Target, the YopX protein from Moraxella: MNAISVYYDGWQMDCCGEPFKIGDMVQWDCVKSNNDFLVQADYHYEAHDDADLVIAGKVIEIYGINCQYEKRDNGVLYPISYHKTSIPQAKEFMSDEVAESGFLVVLNDVAIK

Starting binder, a nanobody: QVQLQESGGGLVQAGGSLRLSCAASGSIRSANVMGWYRQAPGKEREFVAGIVNGRIIDYADSVKGRFTISRDNAKNTVYLQMNSLKPEDTAVYYCAVGYRSLLPVDLNDLGIYDYWGQGTQVTVSS

A model of the two together, with the target as the first chain:
Amino acid sequence: MNAISVYYDGWQMDCCGEPFKIGDMVQWDCVKSNNDFLVQADYHYEAHDDADLVIAGKVIEIYGINCQYEKRDNGVLYPISYHKTSIPQAKEFMSDEVAESGFLVVLNDVAIK
Amino acid sequence: QVQLQESGGGLVQAGGSLRLSCAASGSIRSANVMGWYRQAPGKEREFVAGIVNGRIIDYADSVKGRFTISRDNAKNTVYLQMNSLKPEDTAVYYCAVGYRSLLPVDLNDLGIYDYWGQGTQVTVSS
């Protein structure tokens, strides 16, 4: 199976996102993830800037993401760890205990345009 | 799209207090970073106070112990309580929010912000 992962930032859900659940078919504008992102994902959902591509697929896993930051000697705050919580649905204004930062979503049956 | 509007600036005597408010037209609950910055005439915009990941608070050394940042998610508002004001605090004060999560946050890097307010003048007379 050619599953891919998409990070869906929580503010994009809270602002303007359409809720989704395990089993749904979704079609999302996305950009490729970069090397600095703590949570490993193939792509990021992007509804507010230019997107690189469109990803369609079936939602098979959803994780709520929470992370911890620490300030280092250079004065910069770094995300240092995260945990993920398996959830059946992503929607706006999820509790902070479940999805403070956003969602990591696994899709299969993927078509990329 | 979020629009930010600062209020609460004005003229105050040295030693006095002001409370700045930054009202957002959209939700700030998911903002990864919220900050107050200031720009005095002839100087670059500089960091004053910030909230990262909703709970990590940091201040510029020059304002520690005198200024307090806070937020009220229900009102979509960020505050800056400024006590023991000095003439060198005179500046235009700006609020800003950034939503990108799970990335390093350098509060001195103004590029971390997605939206900025219009600014409010604070003038501290001696």
């Amino acid at each position: 199976m050619n599953a891919i992962s998409v990070y869906y930032d929580g503010w994009q859900m809270d602002c303007c996102g359409e809720p989704f659940k395990i089993g749904d078919m979704v079609q999302w504008d996305c950009v490729k993830s970069n090397n600095d992102f703590l949570v490993q994902a193939d792509y990021h959902y992007e509804a507010h800037d230019d997107a690189d591509l469109v990803i369609a697929g079936k939602v098979i896993e959803i994780y709520g993401i929470n992370c911890q930051y620490e300030k280092r000697d250079n004065g910069v705050l770094y995300p240092i760890s995260y945990h993920k919580t398996s959830i059946p649905q992503a929607k706006e204004f999820m509790s902070d205990e479940v999805a403070e930062s956003g969602f990591l979503v696994v899709l299969n049956d993927v078509a990329i345009k | 799209q979020v629009q930010l509007q600062e209020s609460g600036g004005g003229l105050v005597q040295a030693g006095g207090s002001l409370r700045l408010s930054c009202a957002a037209s959209g939700s700030i609950r998911s903002a990864n970073v919220m900050g107050w910055y200031r720009q005095a005439p002839g100087k670059e915009r500089e960091f004053v106070a910030g909230i990262v990941n909703g709970r990590i608070i940091d201040y510029a050394d020059s304002v520690k112990g005198r200024f307090t940042i806070s937020r009220d998610n229900a009102k979509n508002t960020v505050y800056l309580q400024m006590n023991s004001l000095k003439p060198e605090d005179t500046a235009v004060y700006y609020c800003a929010v950034g939503y990108r999560s799970l990335l390093p946050v350098d509060l001195n890097d103004l590029g971390i912000y997605d939206y900025w307010g219009q600014g409010t003048q604070v003038t501290v007379s001696s």

The site combines a hydrophobic patch (target Y7, F37, V39, C67), a strand surface (Y69, V76 to P79), a helical W11 and acidic residues (D14, D96, E100). The binder's CDR3 loop covers the patch and strand, with CDR1 and CDR2 alongside. Numbering is sequential along each chain, not by antibody convention. All structures and outcomes here are computed, not measured.

Is Y99R/L102G an upgrade over the starting design? Binder Y99 rests on target W11, while L102 fills the hydrophobic patch.

Prediction: No, it's a downgrade. R99 still meets target W11, but G102 keeps only a backbone hydrogen bond to target Y69. Emptying the patch probably hurts, though either substitution could be responsible.

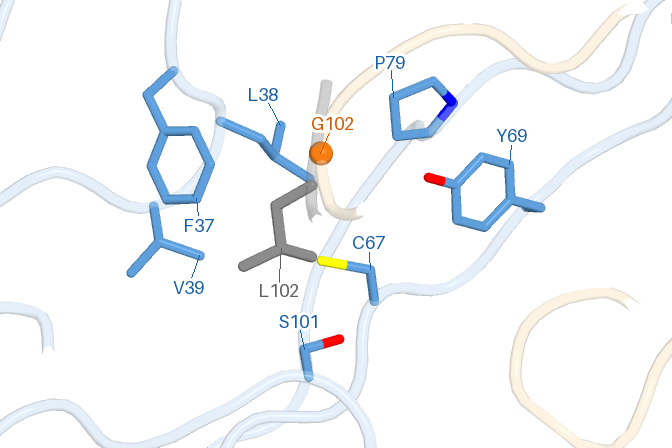
L102G near target F37, V39 and C67, with the old side chain gray, the new one orange and target residues blue. The close-ups each come from a single predicted structure, whose polar contacts are dashed; some don't hold up in repeat predictions, and the text doesn't count them.

How does I28L/G54R alter the way the binder recognises the target? Neither I28 in CDR1 nor G54 in CDR2 makes a lasting contact.

Prediction: Recognition improves, and this candidate becomes the running best. L28 stays uninvolved, while R54 lies against target E100. A positive side chain plausibly suits this acidic area, although its effect is not isolated.

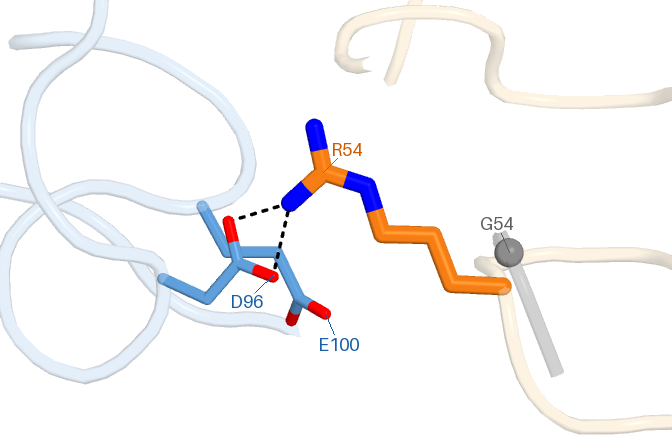
G54R with target D96 and E100.

True or false: L102F/D106G would boost predicted affinity? Binder L102 occupies the hydrophobic patch, and D106 leans on target V76.

Prediction: False; modelled affinity drops sharply. F102 reaches further, to target L38, I65 and Y82, but binder S101 loses its hydrogen bond to target Y7, and G106 only grazes target V76. The ring may crowd the patch, or glycine may loosen the loop.

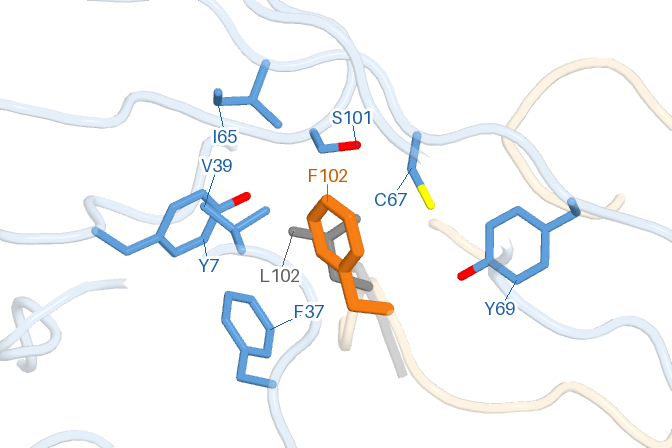
L102F among target Y7, F37, I65 and C67.

Is P104A/V105I an upgrade over the running best? Binder P104 sits against target Y78 and P79, and V105 pairs backbone to backbone with target L77.

Prediction: No, it's a large downgrade. I105 keeps the pairing and adds target Y69, while A104 loses target P79. Proline's rigid ring may be what shapes this stretch of CDR3.

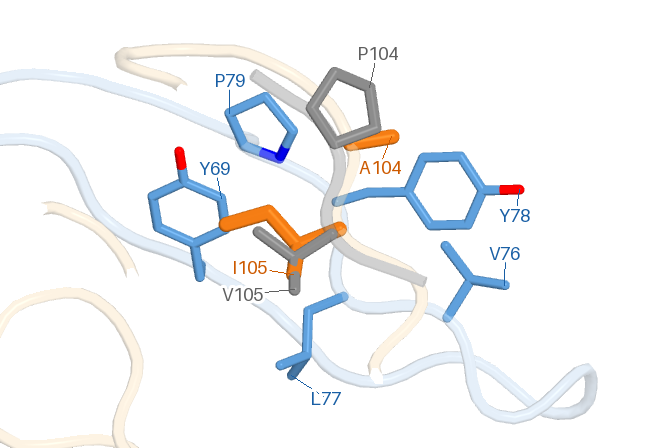
P104A/V105I with target Y69, L77, Y78 and P79.

How does R29G/R55A alter recognition? Binder R29 forms salt bridges with target D14 and D96 and touches F93 and M94; binder R55 bridges to target E100.

Prediction: Recognition worsens. G29 merely brushes the target, and A55 loses contact. Removing positive charges from an acidic surface is a likely cause.

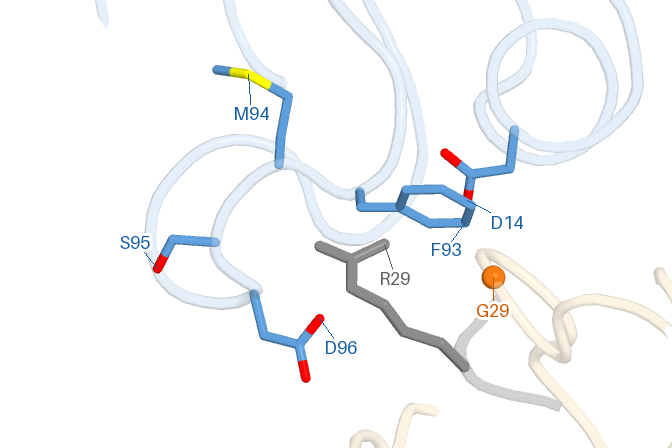
R29G with target D14, F93 and D96.

True or false: S101L/P104E would raise predicted affinity? Binder S101 hydrogen-bonds to target Y7, D9 and the target's own S101; binder P104 meets target Y78 and P79.

Prediction: False; expected affinity falls steeply. L101 trades those bonds for contacts around target L38 and C67, and E104 hydrogen-bonds to target Y78. Binder L102 loses target Y7 and V39, suggesting that the loop sits less well in the patch.

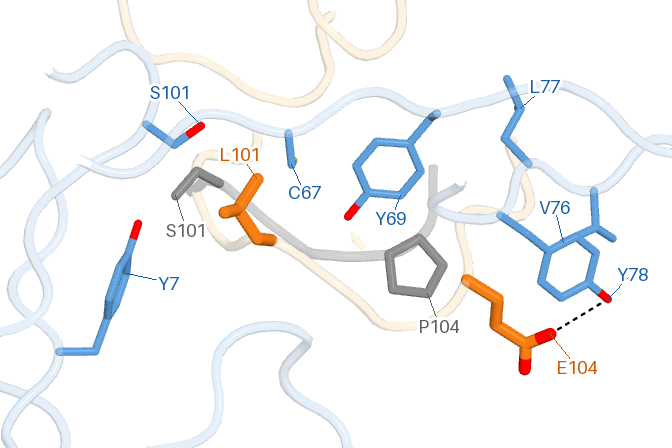
S101L/P104E with target Y7, C67, V76 and Y78.

Is R29K/L102W an upgrade? Binder R29 engages target D14, F93, M94 and D96, and L102 sits in the hydrophobic patch.

Prediction: No, it's a major downgrade. K29 retains only target F93 and D96. W102 spreads across more of the patch, but binder S101 loses hydrogen bonds to target Y7 and D9. As with phenylalanine, bulk may disturb the neighbouring residue.

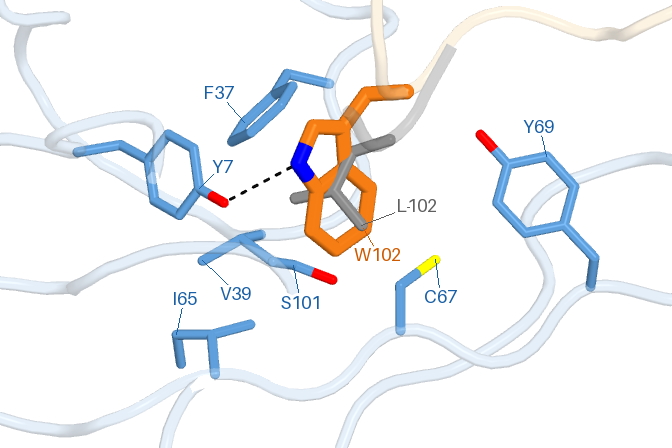
L102W among target Y7, F37, I65 and C67.

How does L103G alter recognition? Binder L103 contributes only a backbone hydrogen bond to target Y69.

Prediction: Recognition improves, making this the running best. G103 has little contact itself, but the interface shifts: binder S30 gains target C15, N32 gains target W11, and R29 gives up its salt bridges. Shedding an idle side chain may let the loop settle more comfortably.

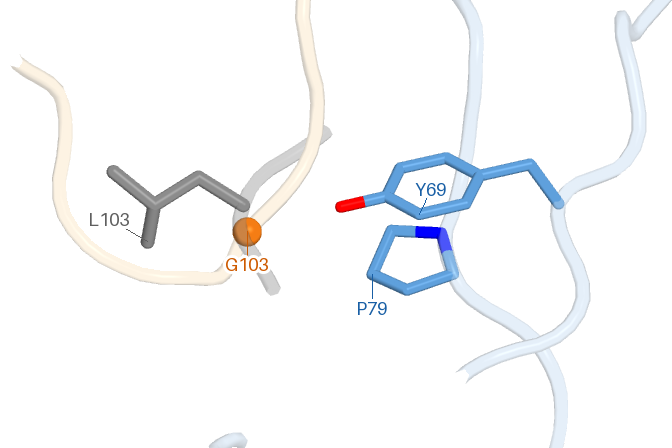
L103G with target Y69 and P79.

True or false: S101K/P104G would boost predicted affinity? Binder S101 now only skims target D9 and W11, and P104 rests on target Y78.

Prediction: False; modelled affinity goes far down. The binder cannot be placed reliably, so any explanation is tentative. Consecutive glycines at 103 and 104 could leave CDR3 too floppy, or lysine may not fit.

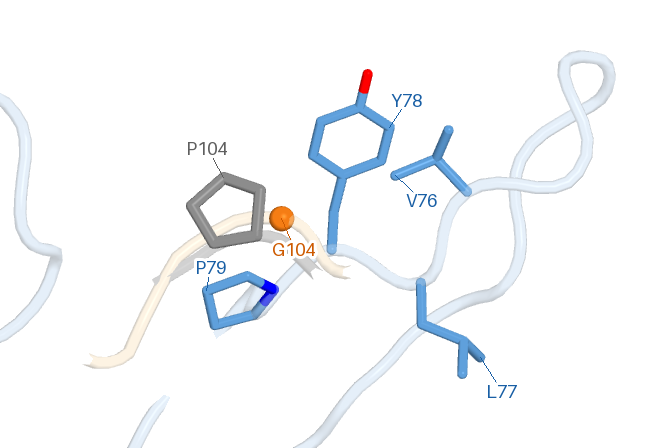
P104G with target V76, L77, Y78 and P79.

Is P104W alone an upgrade? The proline it replaces contacts target Y78.

Prediction: No, it's a large downgrade. W104 touches both target V76 and Y78, yet binder L102 loses target P79. This isolated substitution suggests that proline's shape matters more than added surface.

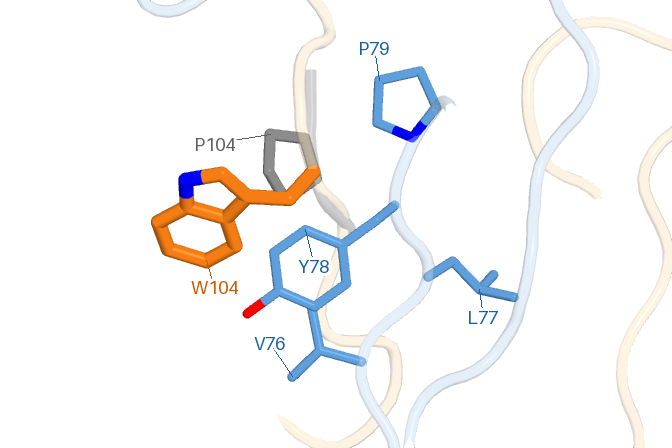
P104W with target V76, Y78 and P79.

How does I56K/V105A alter recognition? Binder I56 lies against target Y69 and L77, and V105 pairs with the backbone of target L77.

Prediction: Recognition worsens greatly. Both positions keep their partners, so their contacts do not explain the drop. Lysine's charge may sit poorly on this hydrophobic surface, and alanine favors a strand less than valine does.

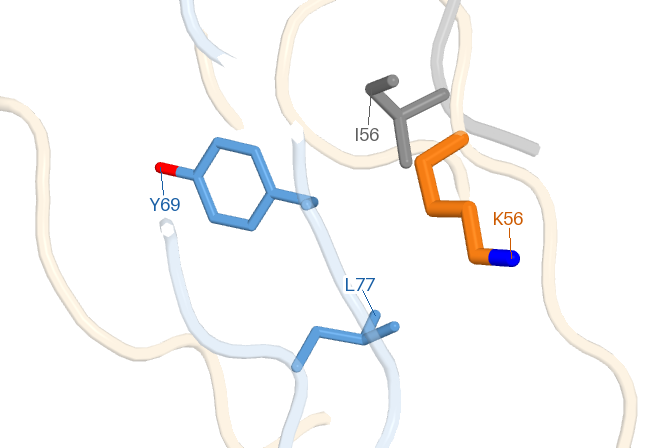
I56K with target Y69 and L77.

True or false: I56L would increase predicted affinity? The binder's isoleucine covers target Y69 and L77.

Prediction: False; expected affinity stays about level, and the running best keeps I56. Leucine touches the same residues, so a similar branched hydrophobe apparently serves equally well.

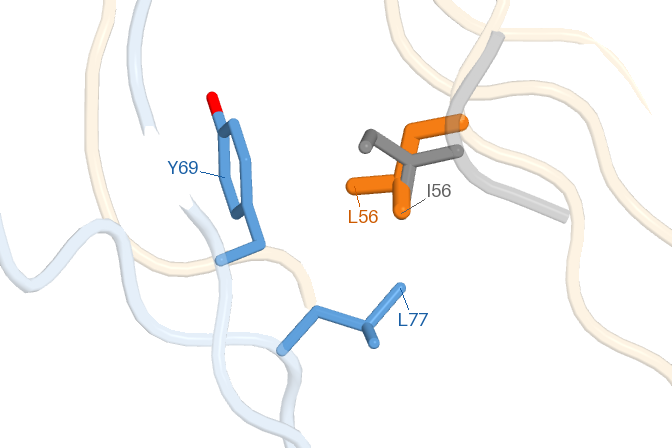
I56L with target Y69 and L77.

Is R100Q/D106Y an upgrade? Binder R100 now hardly reaches target D9 and W11, while D106 contacts target V76.

Prediction: Yes, it's an upgrade and the new running best. Q100 stays marginal, Y106 covers target G75 and V76, and binder S101 gains a hydrogen bond to target W11. An aromatic ring probably suits that nonpolar spot better than a carboxylate, though the credit cannot be divided.

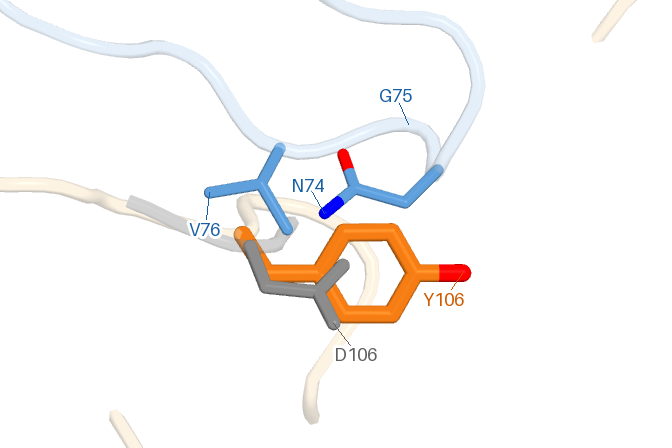
D106Y with target N74, G75 and V76.

How does Q100W/G103F alter recognition? Binder Q100 only grazes target W11, and G103 lightly meets target Y69, L77 and P79.

Prediction: Recognition worsens severely. W100 finds little to hold. F103 reaches target F37, but binder L102 loses target P79 and its backbone bond to target D9. Bulk at 103 may displace the loop, consistent with the gain from removing leucine there.

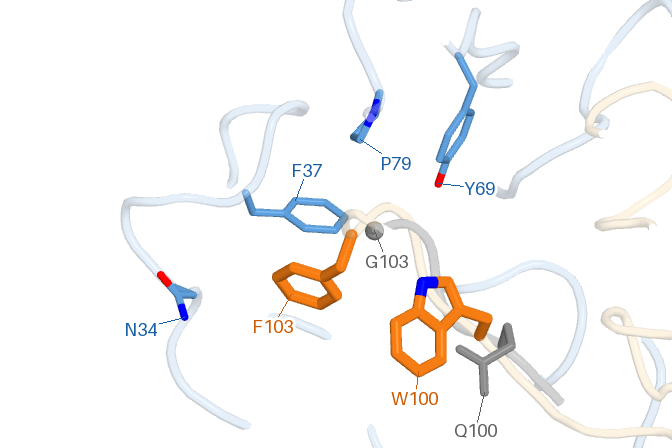
Q100W/G103F with target N34, F37, Y69 and P79.

True or false: Y99R alone would boost predicted affinity? The binder's tyrosine rests against target W11.

Prediction: False; computed affinity drops sharply. Arginine still touches target W11, and binder R54 loses its backbone bond to target E100. These contacts explain little, but the tryptophan seems to prefer a neutral aromatic partner.

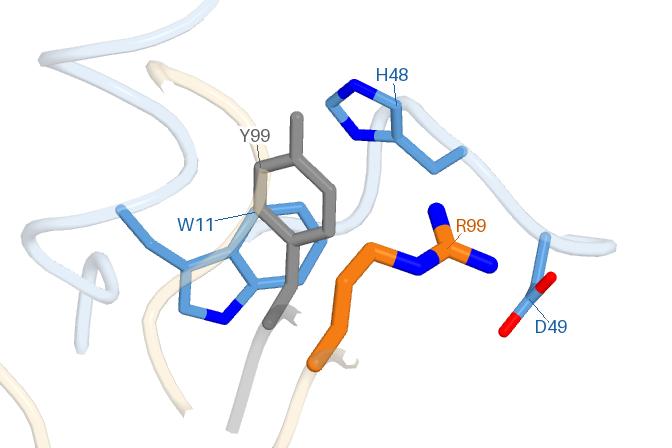
Y99R with target W11, H48 and D49.

Is S30Q/N32D an upgrade? Binder S30 nestles against target D14 and C15, and N32 against target W11.

Prediction: No, it's a steep downgrade. Q30 exchanges target C15 for F93, and D32 nearly lets go of target W11. A negative charge is probably unwelcome near so many acidic residues.

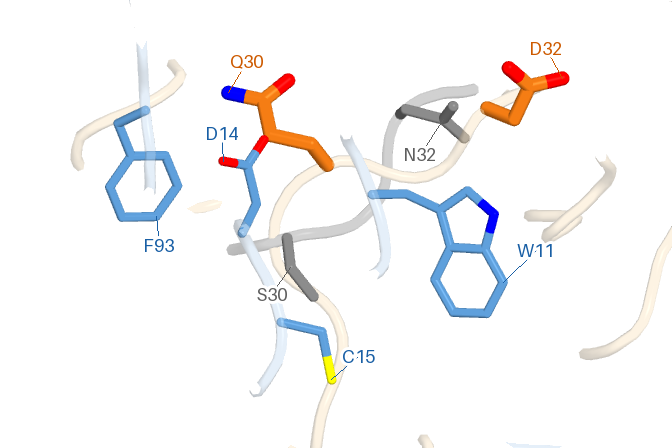
S30Q/N32D with target W11, D14, C15 and F93.

How does R29G/I56M alter recognition? Binder R29 now only brushes target F93, while I56 spans target Y69 and L77.

Prediction: Recognition worsens. G29 remains peripheral, and M56 loses target L77. Unbranched methionine may fit less snugly, but R29G has appeared in a weaker candidate before and could contribute.

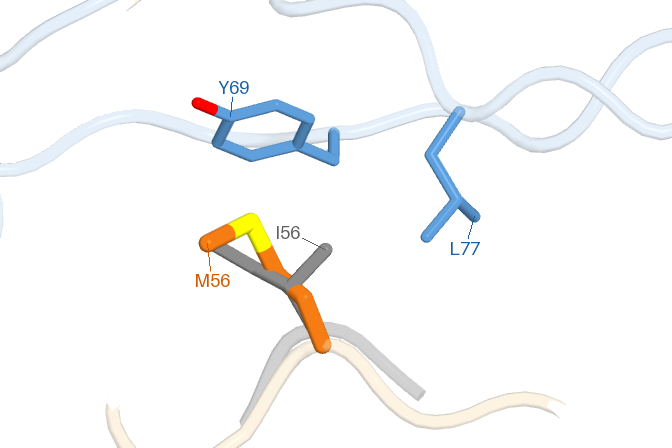
I56M with target Y69 and L77.

True or false: S30V/N32M would lift predicted affinity? Binder S30 meets target D14 and C15, and N32 meets target W11.

Prediction: False; modelled affinity goes down. Both positions keep their partners and V30 adds target W11, but binder S101 loses its hydrogen bond to that tryptophan. Small polar side chains may suit this edge better.

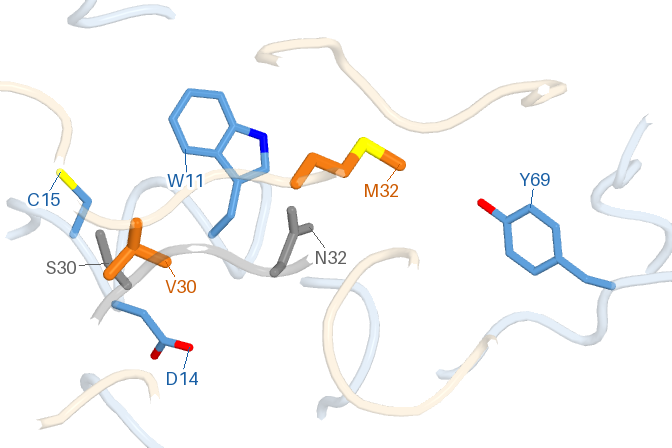
S30V/N32M with target W11, D14 and C15.

The best design overall carries I28L/G54R/R100Q/L103G/D106Y. It is predicted to bind far better than the start, with a confidently modelled interface.

Its sequence: QVQLQESGGGLVQAGGSLRLSCAASGSLRSANVMGWYRQAPGKEREFVAGIVNRRIIDYADSVKGRFTISRDNAKNTVYLQMNSLKPEDTAVYYCAVGYQSLGPVYLNDLGIYDYWGQGTQVTVSS

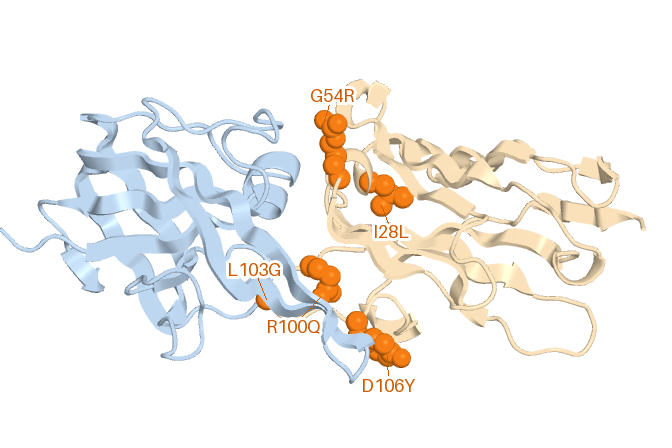
The final complex, with the target pale blue, the binder pale orange and side chains that differ from the start as orange spheres.

The predictions favor a CDR3 that fits closely without crowding. It offers tyrosine at 99 against target W11, serine at 101 to hydrogen-bond with target D9 and W11, and leucine at 102 in the patch around target Y7, F37 and C67. Glycine at 103 and proline at 104 lead into V105, which pairs with the backbone of target L77, and a tyrosine at 106 over target G75 and V76.

Beyond CDR3, they favor isoleucine or leucine at binder 56 against target Y69 and L77, arginines at 54 and 55 facing target D96 and E100, and small neutral polar residues at 30 and 32. Binder D58 keeps its salt bridge to target K71 throughout the opening and final models, but is untested.

The clearest substitutions to avoid are Y99R and P104W, each costly on its own. Evidence from paired substitutions also argues against emptying or overfilling binder position 102, bulk at 101 or 103, any other replacement tried for P104, and charge at 32 or 56.